User: The target is an RNA-binding protein from Thermococcus: MVVLVITCPPGREGDAILELEWALKRVRVRGTDWRGVLTAETPMSKEDAIKNLLSFETQALQRVVPLDTIVSADYDAIREEVLKLMKGKEGAFAVRARVRGNKRLSARELEIKLGSEIVEAFGLPVNLSDPDWTVVVEVFGKKAYVGALGRREMMKFEVKE

The starting nanobody, numbered sequentially rather than by an antibody scheme: EVQLVESGGGLVQPGGSLRLSCAASGFTFSEYNMSWVRQAPGKGLEWVATILAEDDRRYYVDSVKGRFTISRDNAKKSLYLQMNSLRAEDTAVYYCARPGDSSDYNRRNRGGLHRGQGTLVTVSS

Folding the sequences together gives this model.
């Protein structure tokens, strides 16, 4: 099972939904309170979902971020999952967070604190510009979407007409 | 068998209104996101509007926002598109669409979308 955070141009959400529903098996796409931002879930493996999306020329997707789990938007829950995901990994990392609709968490504080925790726990080097692993935390209200992405797993697409 | 039957198209003057309907059968209608898509003469398929099954969120392409309203009636297994302030550029065959079961998944096309035969809307003075 994979969870996804998707961006598209505001006003193109319907095109993006159709493309996701076409490319992914049994996908459930949900809206958010933020224009051009969607979430989705599919029983497909992360590898298969990435393969399917990359095999088609999409028109409305900007970014598709395949993530590993959803936890409560609570620092300790996020920290526990991030450390589990990064255990045993090698290479440089970066933490990237986005916080929407939550006043108790800060994206910058998440990035700094989680980055510190990974260095302290595993001794991995930080590389903000060209990491081997990107730890992604996307907070939507009371939920946090969390994942560890290798190179080229964060999919970027050219928006077309 | 999935079936979608569009109706309500016709000839209308600029500024006029039409209401499109789509009768659905052969699947659990209330569980699926539903869309209207259209194809103008000589053009590709264009998405128009979507209504989500979970919470009835509605999305529209910018060119129809404020003029078109998508709605659904799960008890009647029906999807609707209220089209107001119609313009010549709205002329197209309109299709009701449901997510496919990815039967054409491995092709470089959008062949997994279920749609009906369509209903023609012509906006002309």
């Amino acid at each position: 099972m994979v969870v996804l955070v998707i961006t598209c141009p505001p006003g193109r959400e319907g095109d993006a939904i159709l493309e996701l529903e076409w490319a992914l098996k049994r996908v459930r796409v949900r809206g958010t309170d933020w224009r051009g931002v969607l979430t989705a879930e599919t029983p497909m493996s992360k590898e298969d979902a990435i393969k399917n999306l990359l095999s088609f020329e999409t028109q409305a997707l900007q970014r598709v971020v395949p993530l590993d789990t959803i936890v409560s938007a609570d620092y300790d829950a996020i920290r526990e999952e991030v450390l589990k995901l990064m255990k045993g990994k090698e290479g440089a990392f970066a933490v990237r967070a986005r916080v929407r609709g939550n006043k108790r968490l800060s994206a910058r504080e998440l990035e700094i604190k989680l980055g510190s925790e990974i260095v302290e726990a595993f001794g991995l080097p930080v590389n903000l510009s060209d990491p081997d692993w990107t730890v992604v935390v996307e907070v939507f209200g009371k939920k946090a979407y969390v994942g560890a992405l290798g190179r080229r797993e964060m999919m970027k697409f050219e928006v077309k007409e | 068998e999935v079936q979608l039957v569009e109706s309500g198209g016709g000839l209308v003057q600029p500024g006029g209104s039409l209401r499109l309907s789509c009768a659905a059968s052969g699947f659990t209608f209330s569980e699926y996101n539903m869309s209207w898509v259209r194809q103008a003469p000589g053009k590709g398929l264009e998405w128009v509007a979507t209504i989500l099954a979970e919470d009835d969120r509605r999305y529209y392409v910018d060119s129809v926002k404020g003029r078109f309203t998508i709605s659904r009636d799960n008890a009647k297994k029906s999807l609707y598109l209220q089209m107001n302030s119609l313009r010549a550029e709205d002329t197209a065959v309109y299709y009701c669409a449901r997510p496919g079961d990815s039967s054409d998944y491995n092709r470089r096309n959008r062949g997994g979308l279920h749609r009906g035969q369509g209903t023609l809307v012509t906006v002309s003075s």

Advisor: Every structure and binding outcome here is predicted, not measured.

User: What happens to affinity when Pro99Ala + Ser103Asp + Gly111Arg is introduced into the binder?

Advisor: Predicted affinity rises, and this design becomes the reference for further changes. In CDR3, Gly111 only grazes target Trp22, whereas Arg111 forms salt bridges with target Asp15 and Glu19 and hydrogen-bonds to Gln59, despite the like-charged Arg12 nearby. Ala99 still rests on target Glu21, and position 103 makes no steady contact. Binder Asp62 also gains a salt bridge to target Arg35. Charge pairing may help, but no change is isolated.

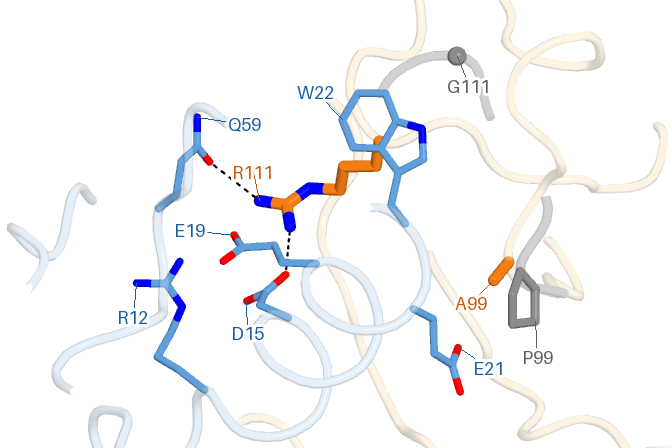
Gly111Arg and Pro99Ala, old binder overlaid on the new pose, with old side chains gray, new ones orange, and target Arg12, Asp15, Glu19, Glu21, Trp22 and Gln59 blue. In every panel, a dashed line is a polar contact in that particular model; the text follows the consensus of the predictions, so the two can differ.

User: Is Arg57Asn + Tyr59Arg + Ala99Asn expected to enhance or reduce affinity?

Advisor: It is expected to reduce it sharply, with no reliable pose. In the reference, CDR2's Arg57 pairs with target Asp33, while Tyr59 lies against target Glu13, Ile17, Gly31 and Leu38. Losing either could matter.

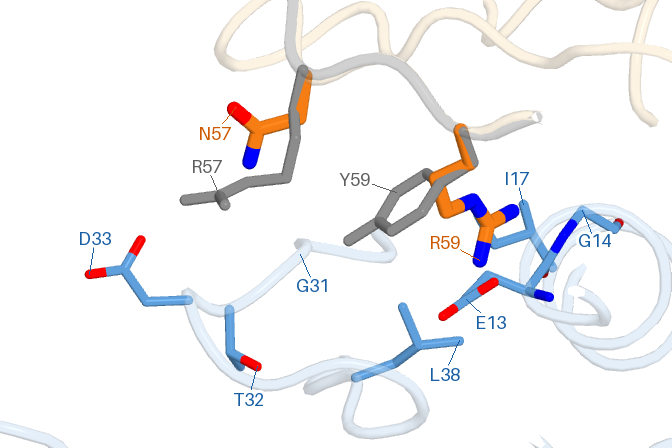
Tyr59Arg and Arg57Asn overlaid on the reference pose, near target Glu13, Ile17, Asp33 and Leu38.

User: Is Leu52Ile + Tyr59Lys + Tyr105Val a stronger or weaker binder than the reference?

Advisor: A much weaker one, by prediction, and its placement is uncertain. The changes may disturb the packing of Tyr59, of Leu52 on target Arg30, or of Tyr105 on target Trp22.

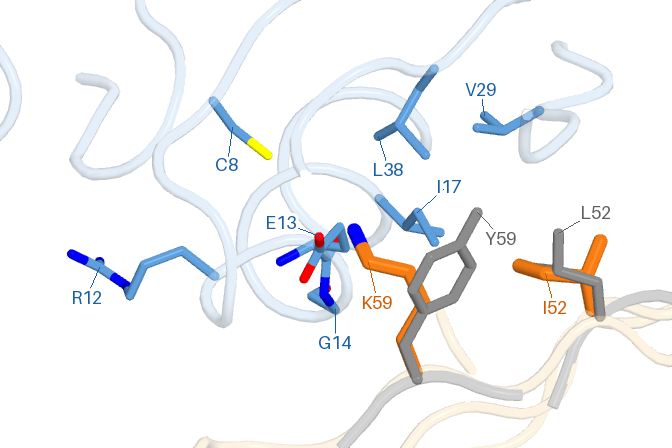
Tyr59Lys and Leu52Ile overlaid on the reference pose, near target Glu13, Ile17, Val29 and Leu38.

User: Suppose Glu54Ala is introduced. What happens to binding?

Advisor: It is predicted to improve greatly, making this the reference. In CDR2, Glu54 forms a salt bridge with target Arg30; Ala54 instead nestles against Arg28 and Arg30. Binder Asn33, Leu52 and Asp55 gain packing with target Ile17, Val29 and Arg30 respectively, though Arg111 loses both salt bridges. The smaller side chain may let the loop sit closer to the target's strand.

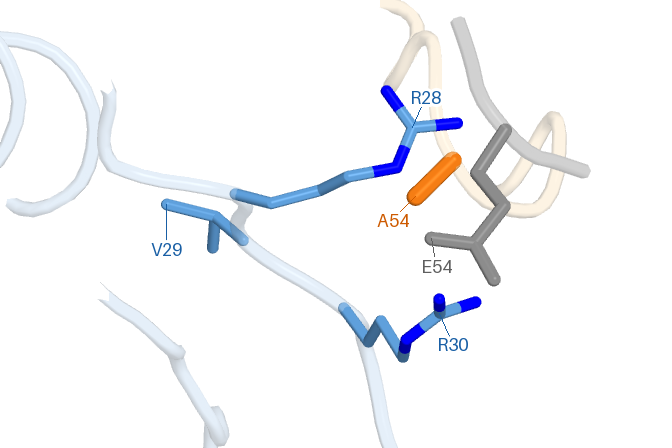
Glu54Ala beside target Arg28, Val29 and Arg30.

User: I need a binder at least as good as the reference. Does Asn33Thr + Ala99Val + Arg107Lys clear that bar?

Advisor: No, it is predicted to fall short. In CDR1, Thr33 keeps asparagine's hydrogen bond to target Glu21 but loses its packing against Ile17 and Glu21. Val99 adds contact with target Trp22, and position 107 stays peripheral. The lost packing is a plausible, unproven cause.

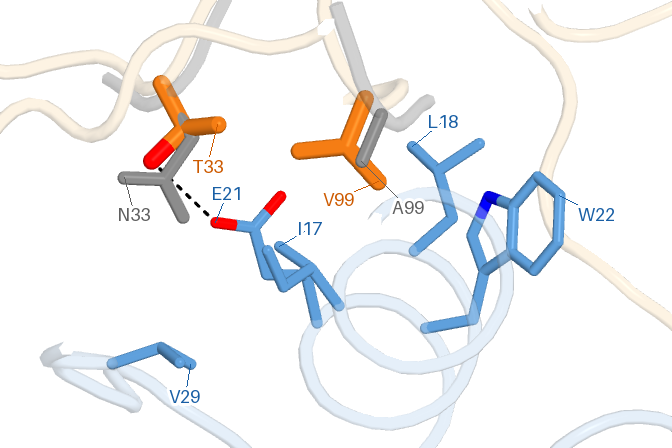
Asn33Thr and Ala99Val near target Ile17, Glu21 and Trp22.

User: Does Ala53Leu + Arg110Phe gain or lose affinity?

Advisor: It loses a great deal of predicted affinity. Arg110 leans on target Trp22, but Phe110 finds no steady partner, and position 53 still only brushes target Arg28. Binder Asn33, Leu52 and Tyr59 each lose some packing, suggesting a wider shift in fit.

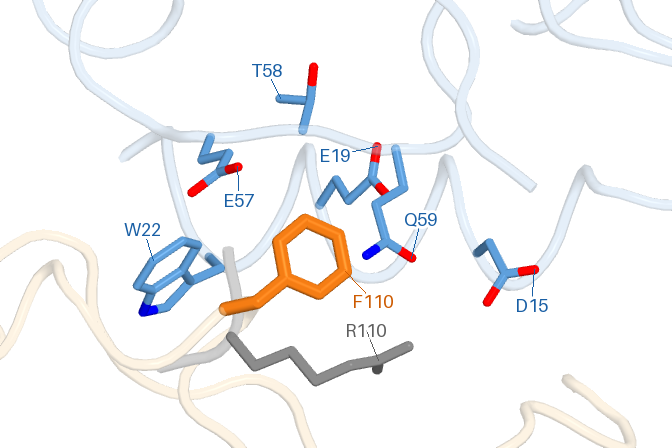
Arg110Phe near target Glu19, Trp22 and Gln59.

User: What happens to affinity with Ala99Arg + Arg111Asn?

Advisor: Computed affinity falls. In the current reference, Arg111 lies against target Trp22 and Phe56 and hydrogen-bonds to Trp22's backbone; the shorter Asn111 hardly reaches Trp22. Arg99 touches target Glu21 as alanine does, with no salt bridge to compensate.

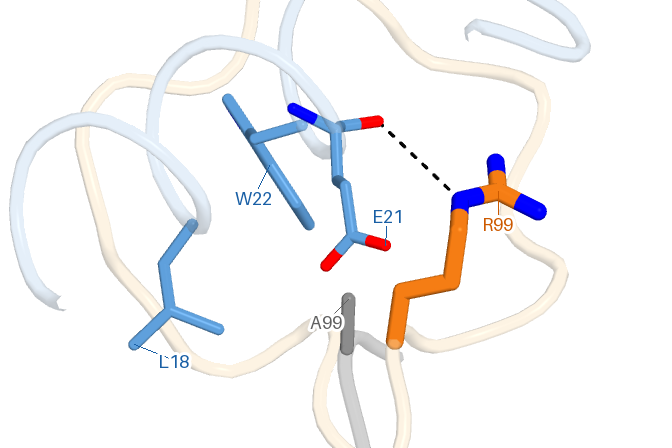
Ala99Arg beside target Leu18, Glu21 and Trp22.

User: Should Ala99Phe + Arg111Leu enhance or reduce affinity?

Advisor: A large reduction is expected. Phe99 reaches beyond target Glu21 to Leu18 and Trp22, but Leu111 gives up arginine's hydrogen bond and packing, and binder Asn33, Leu52 and Ala54 lose contacts. Extra hydrophobic contact apparently cannot offset this.

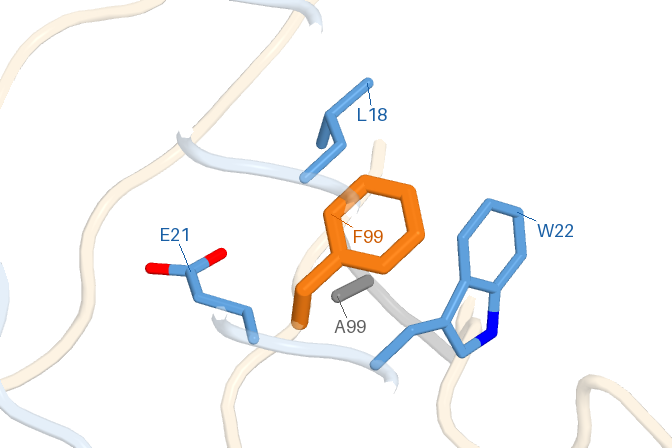
Ala99Phe beside target Leu18, Glu21 and Trp22.

User: Which better describes Asn33Tyr, stronger or weaker?

Advisor: Far weaker in the prediction, with no dependable pose. Asn33 fits against target Ile17 and hydrogen-bonds to Glu21, and an aromatic ring is probably too large for that space.

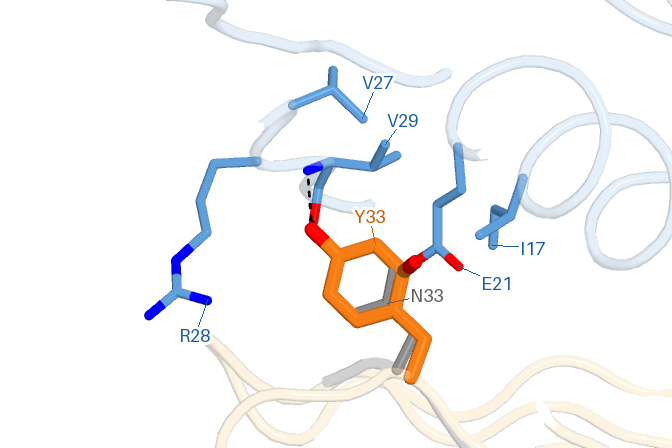
Asn33Tyr near target Ile17, Glu21 and Val29.

User: Suppose the binder carries Ala99Val + Asn109Gly. How does binding respond?

Advisor: Little difference is predicted, so the reference stays. Val99 adds packing with target Trp22, while Gly109 loses asparagine's hydrogen bond and packing with target Gln59. These may cancel, or both may be minor.

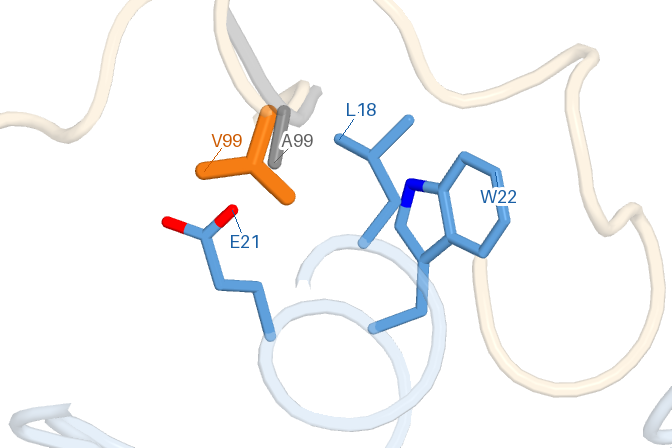
Ala99Val beside target Leu18, Glu21 and Trp22.

User: Does Leu52Ile + Ala53Gly at least match the reference?

Advisor: No, its modelled binding falls far short. Leu52 sits against target Ile17, Val29 and Arg30, which Ile52 only skims, and Gly53 loses a faint contact with target Arg28. Binder Ala54 and Asp55 also lose contacts. Isoleucine's earlier branch or glycine's flexibility could unsettle CDR2.

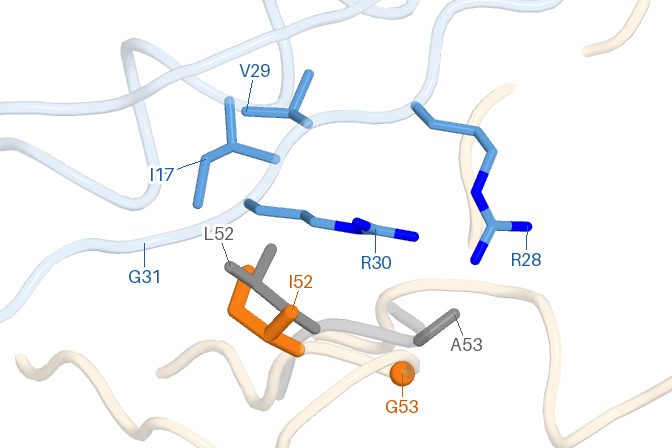
Leu52Ile and Ala53Gly near target Ile17, Arg28, Val29 and Arg30.

User: Does Tyr59Leu gain or lose affinity?

Advisor: It is predicted to lose affinity. Tyrosine covers target Glu13, Ile17 and Leu38, while leucine scarcely meets them. Hydrophobicity alone seems insufficient without the ring's reach.

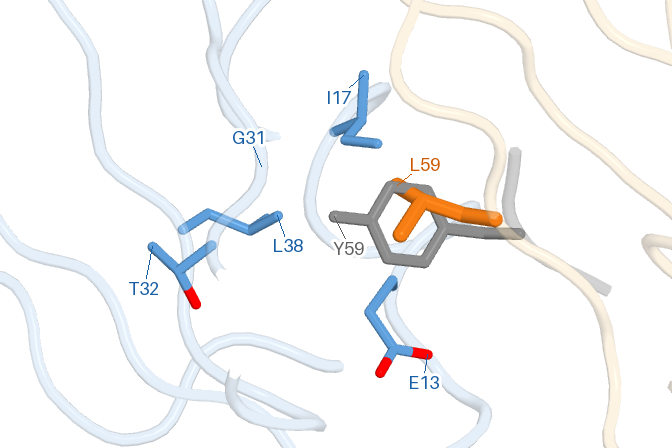
Tyr59Leu near target Glu13, Ile17 and Leu38.

User: What does Asp55Ser + Tyr59His do to affinity?

Advisor: Predicted affinity drops steeply, and the binder cannot be placed reliably. The changes put at risk both Tyr59's packing and Asp55's hydrogen bond to the backbone of target Gly31, but their effects cannot be separated.

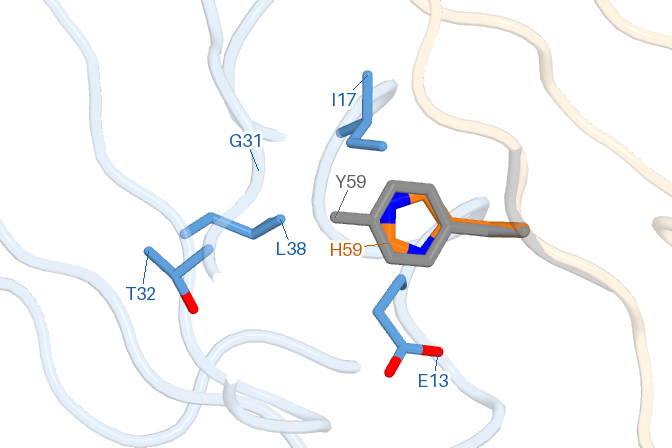
Tyr59His overlaid on the reference pose, near target Glu13, Ile17 and Leu38.

User: Is Asn33Leu + Arg107Gln enhancing or reducing?

Advisor: It is expected to be strongly reducing, with an uncertain pose. Leucine is close to asparagine in size, but its side chain cannot hydrogen-bond to target Glu21. Arg107 only skirts target Ser55, Phe56 and Glu57, so position 33 is the likelier cause.

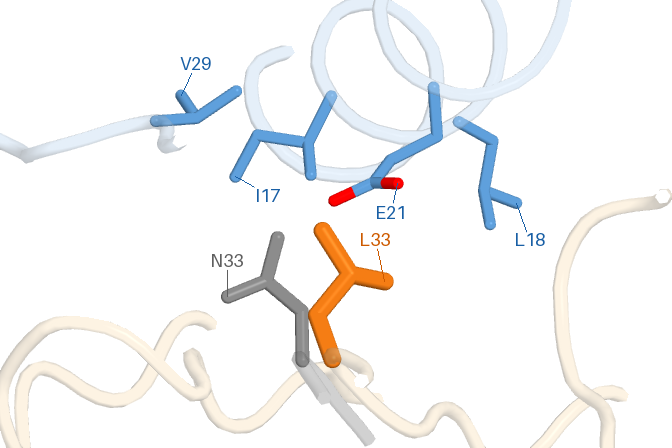
Asn33Leu near target Ile17, Leu18 and Glu21.

User: Is Asn33Met + Thr50Asn + Arg107His stronger or weaker than the reference?

Advisor: Much weaker, as computed, with no trustworthy pose to inspect. Methionine also lacks Asn33's hydrogen-bonding amide, though replacing Arg107, or Thr50 near target Gly14 and Ile17, may contribute.

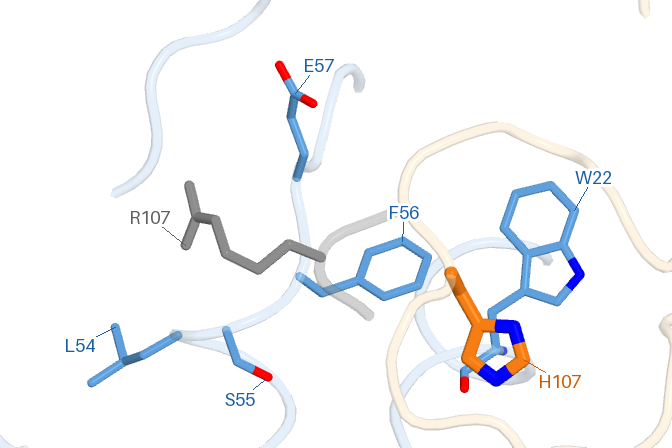
Arg107His overlaid on the reference pose, near target Ser55, Phe56 and Glu57.

User: Suppose Asn33Thr + Tyr59His + Arg107Lys is introduced. What follows?

Advisor: Binding is predicted to weaken greatly, and no clear pose emerges. Asn33 and Tyr59 both meet target Ile17 in the reference, so replacing them together may loosen that patch.

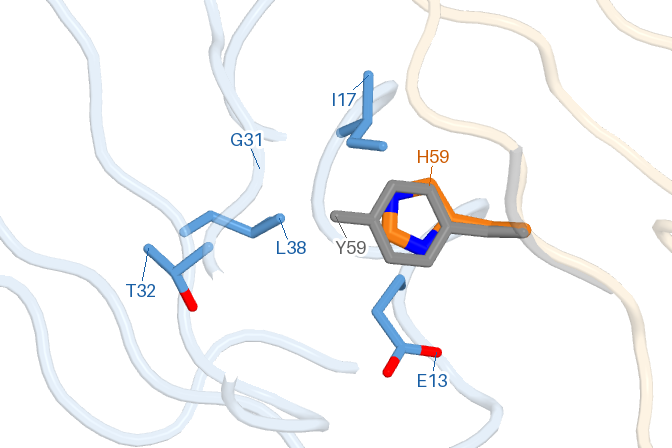
Tyr59His overlaid on the reference pose, beside target Glu13, Ile17 and Leu38.

User: Is Met34Ile + Gly112Ser at least as good as the reference?

Advisor: Yes, it is predicted to surpass it and becomes the reference. Position 34 makes no steady target contact either way, and Ser112 keeps glycine's backbone hydrogen bond to target Trp22. Neighboring Arg111 regains its salt bridge with target Glu19 and engages Gln59 and Glu57's backbone, while binder Arg110 loses its packing against Trp22. The benefit seems indirect and cannot be assigned to either change.

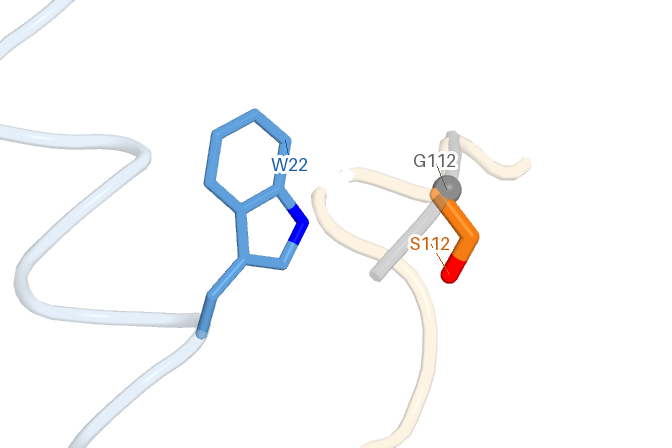
Gly112Ser beside target Trp22.

User: Which design is best overall?

Advisor: That one, with much better predicted binding than the start. It carries Met34Ile + Glu54Ala + Pro99Ala + Ser103Asp + Gly111Arg + Gly112Ser: EVQLVESGGGLVQPGGSLRLSCAASGFTFSEYNISWVRQAPGKGLEWVATILAADDRRYYVDSVKGRFTISRDNAKKSLYLQMNSLRAEDTAVYYCARAGDSDDYNRRNRRSLHRGQGTLVTVSS

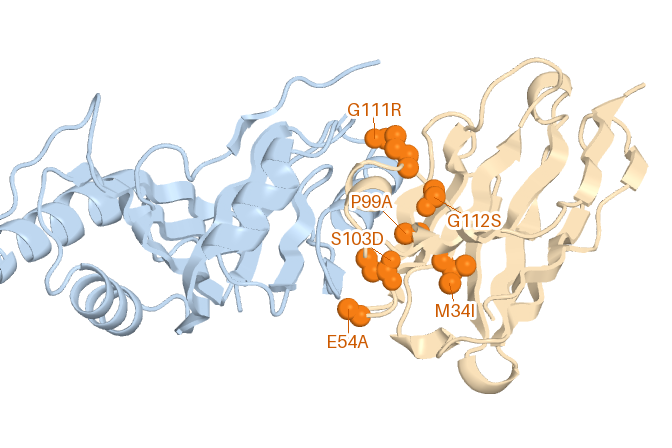
The final complex, target pale blue and binder pale orange, with side chains that differ from the start as orange spheres.

User: What does this target want from a binder?

Advisor: The predictions favor a CDR2 fitted closely along target Arg28 to Asp33, with a small alanine at 54, leucine at 52, Asp55 bonding to backbone and Arg57 pairing with target Asp33. Against the target helix bearing Ile17 and Glu21, they favor tyrosine's ring at binder position 59, a compact, polar asparagine at 33 and a small residue at 99. In CDR3, a long, positive Arg111 reaches target Glu19 and Trp22, while Ser112 and Leu113 also engage Trp22.

The evidence is cleanest at 33, 54 and 59, each changed alone. The predictions argue against replacing Asn33 or Tyr59 and against keeping Glu54 for its salt bridge. More tentatively, they discourage disturbing Leu52, Ala53 or Arg110, or trading Arg111 for bulk at 99.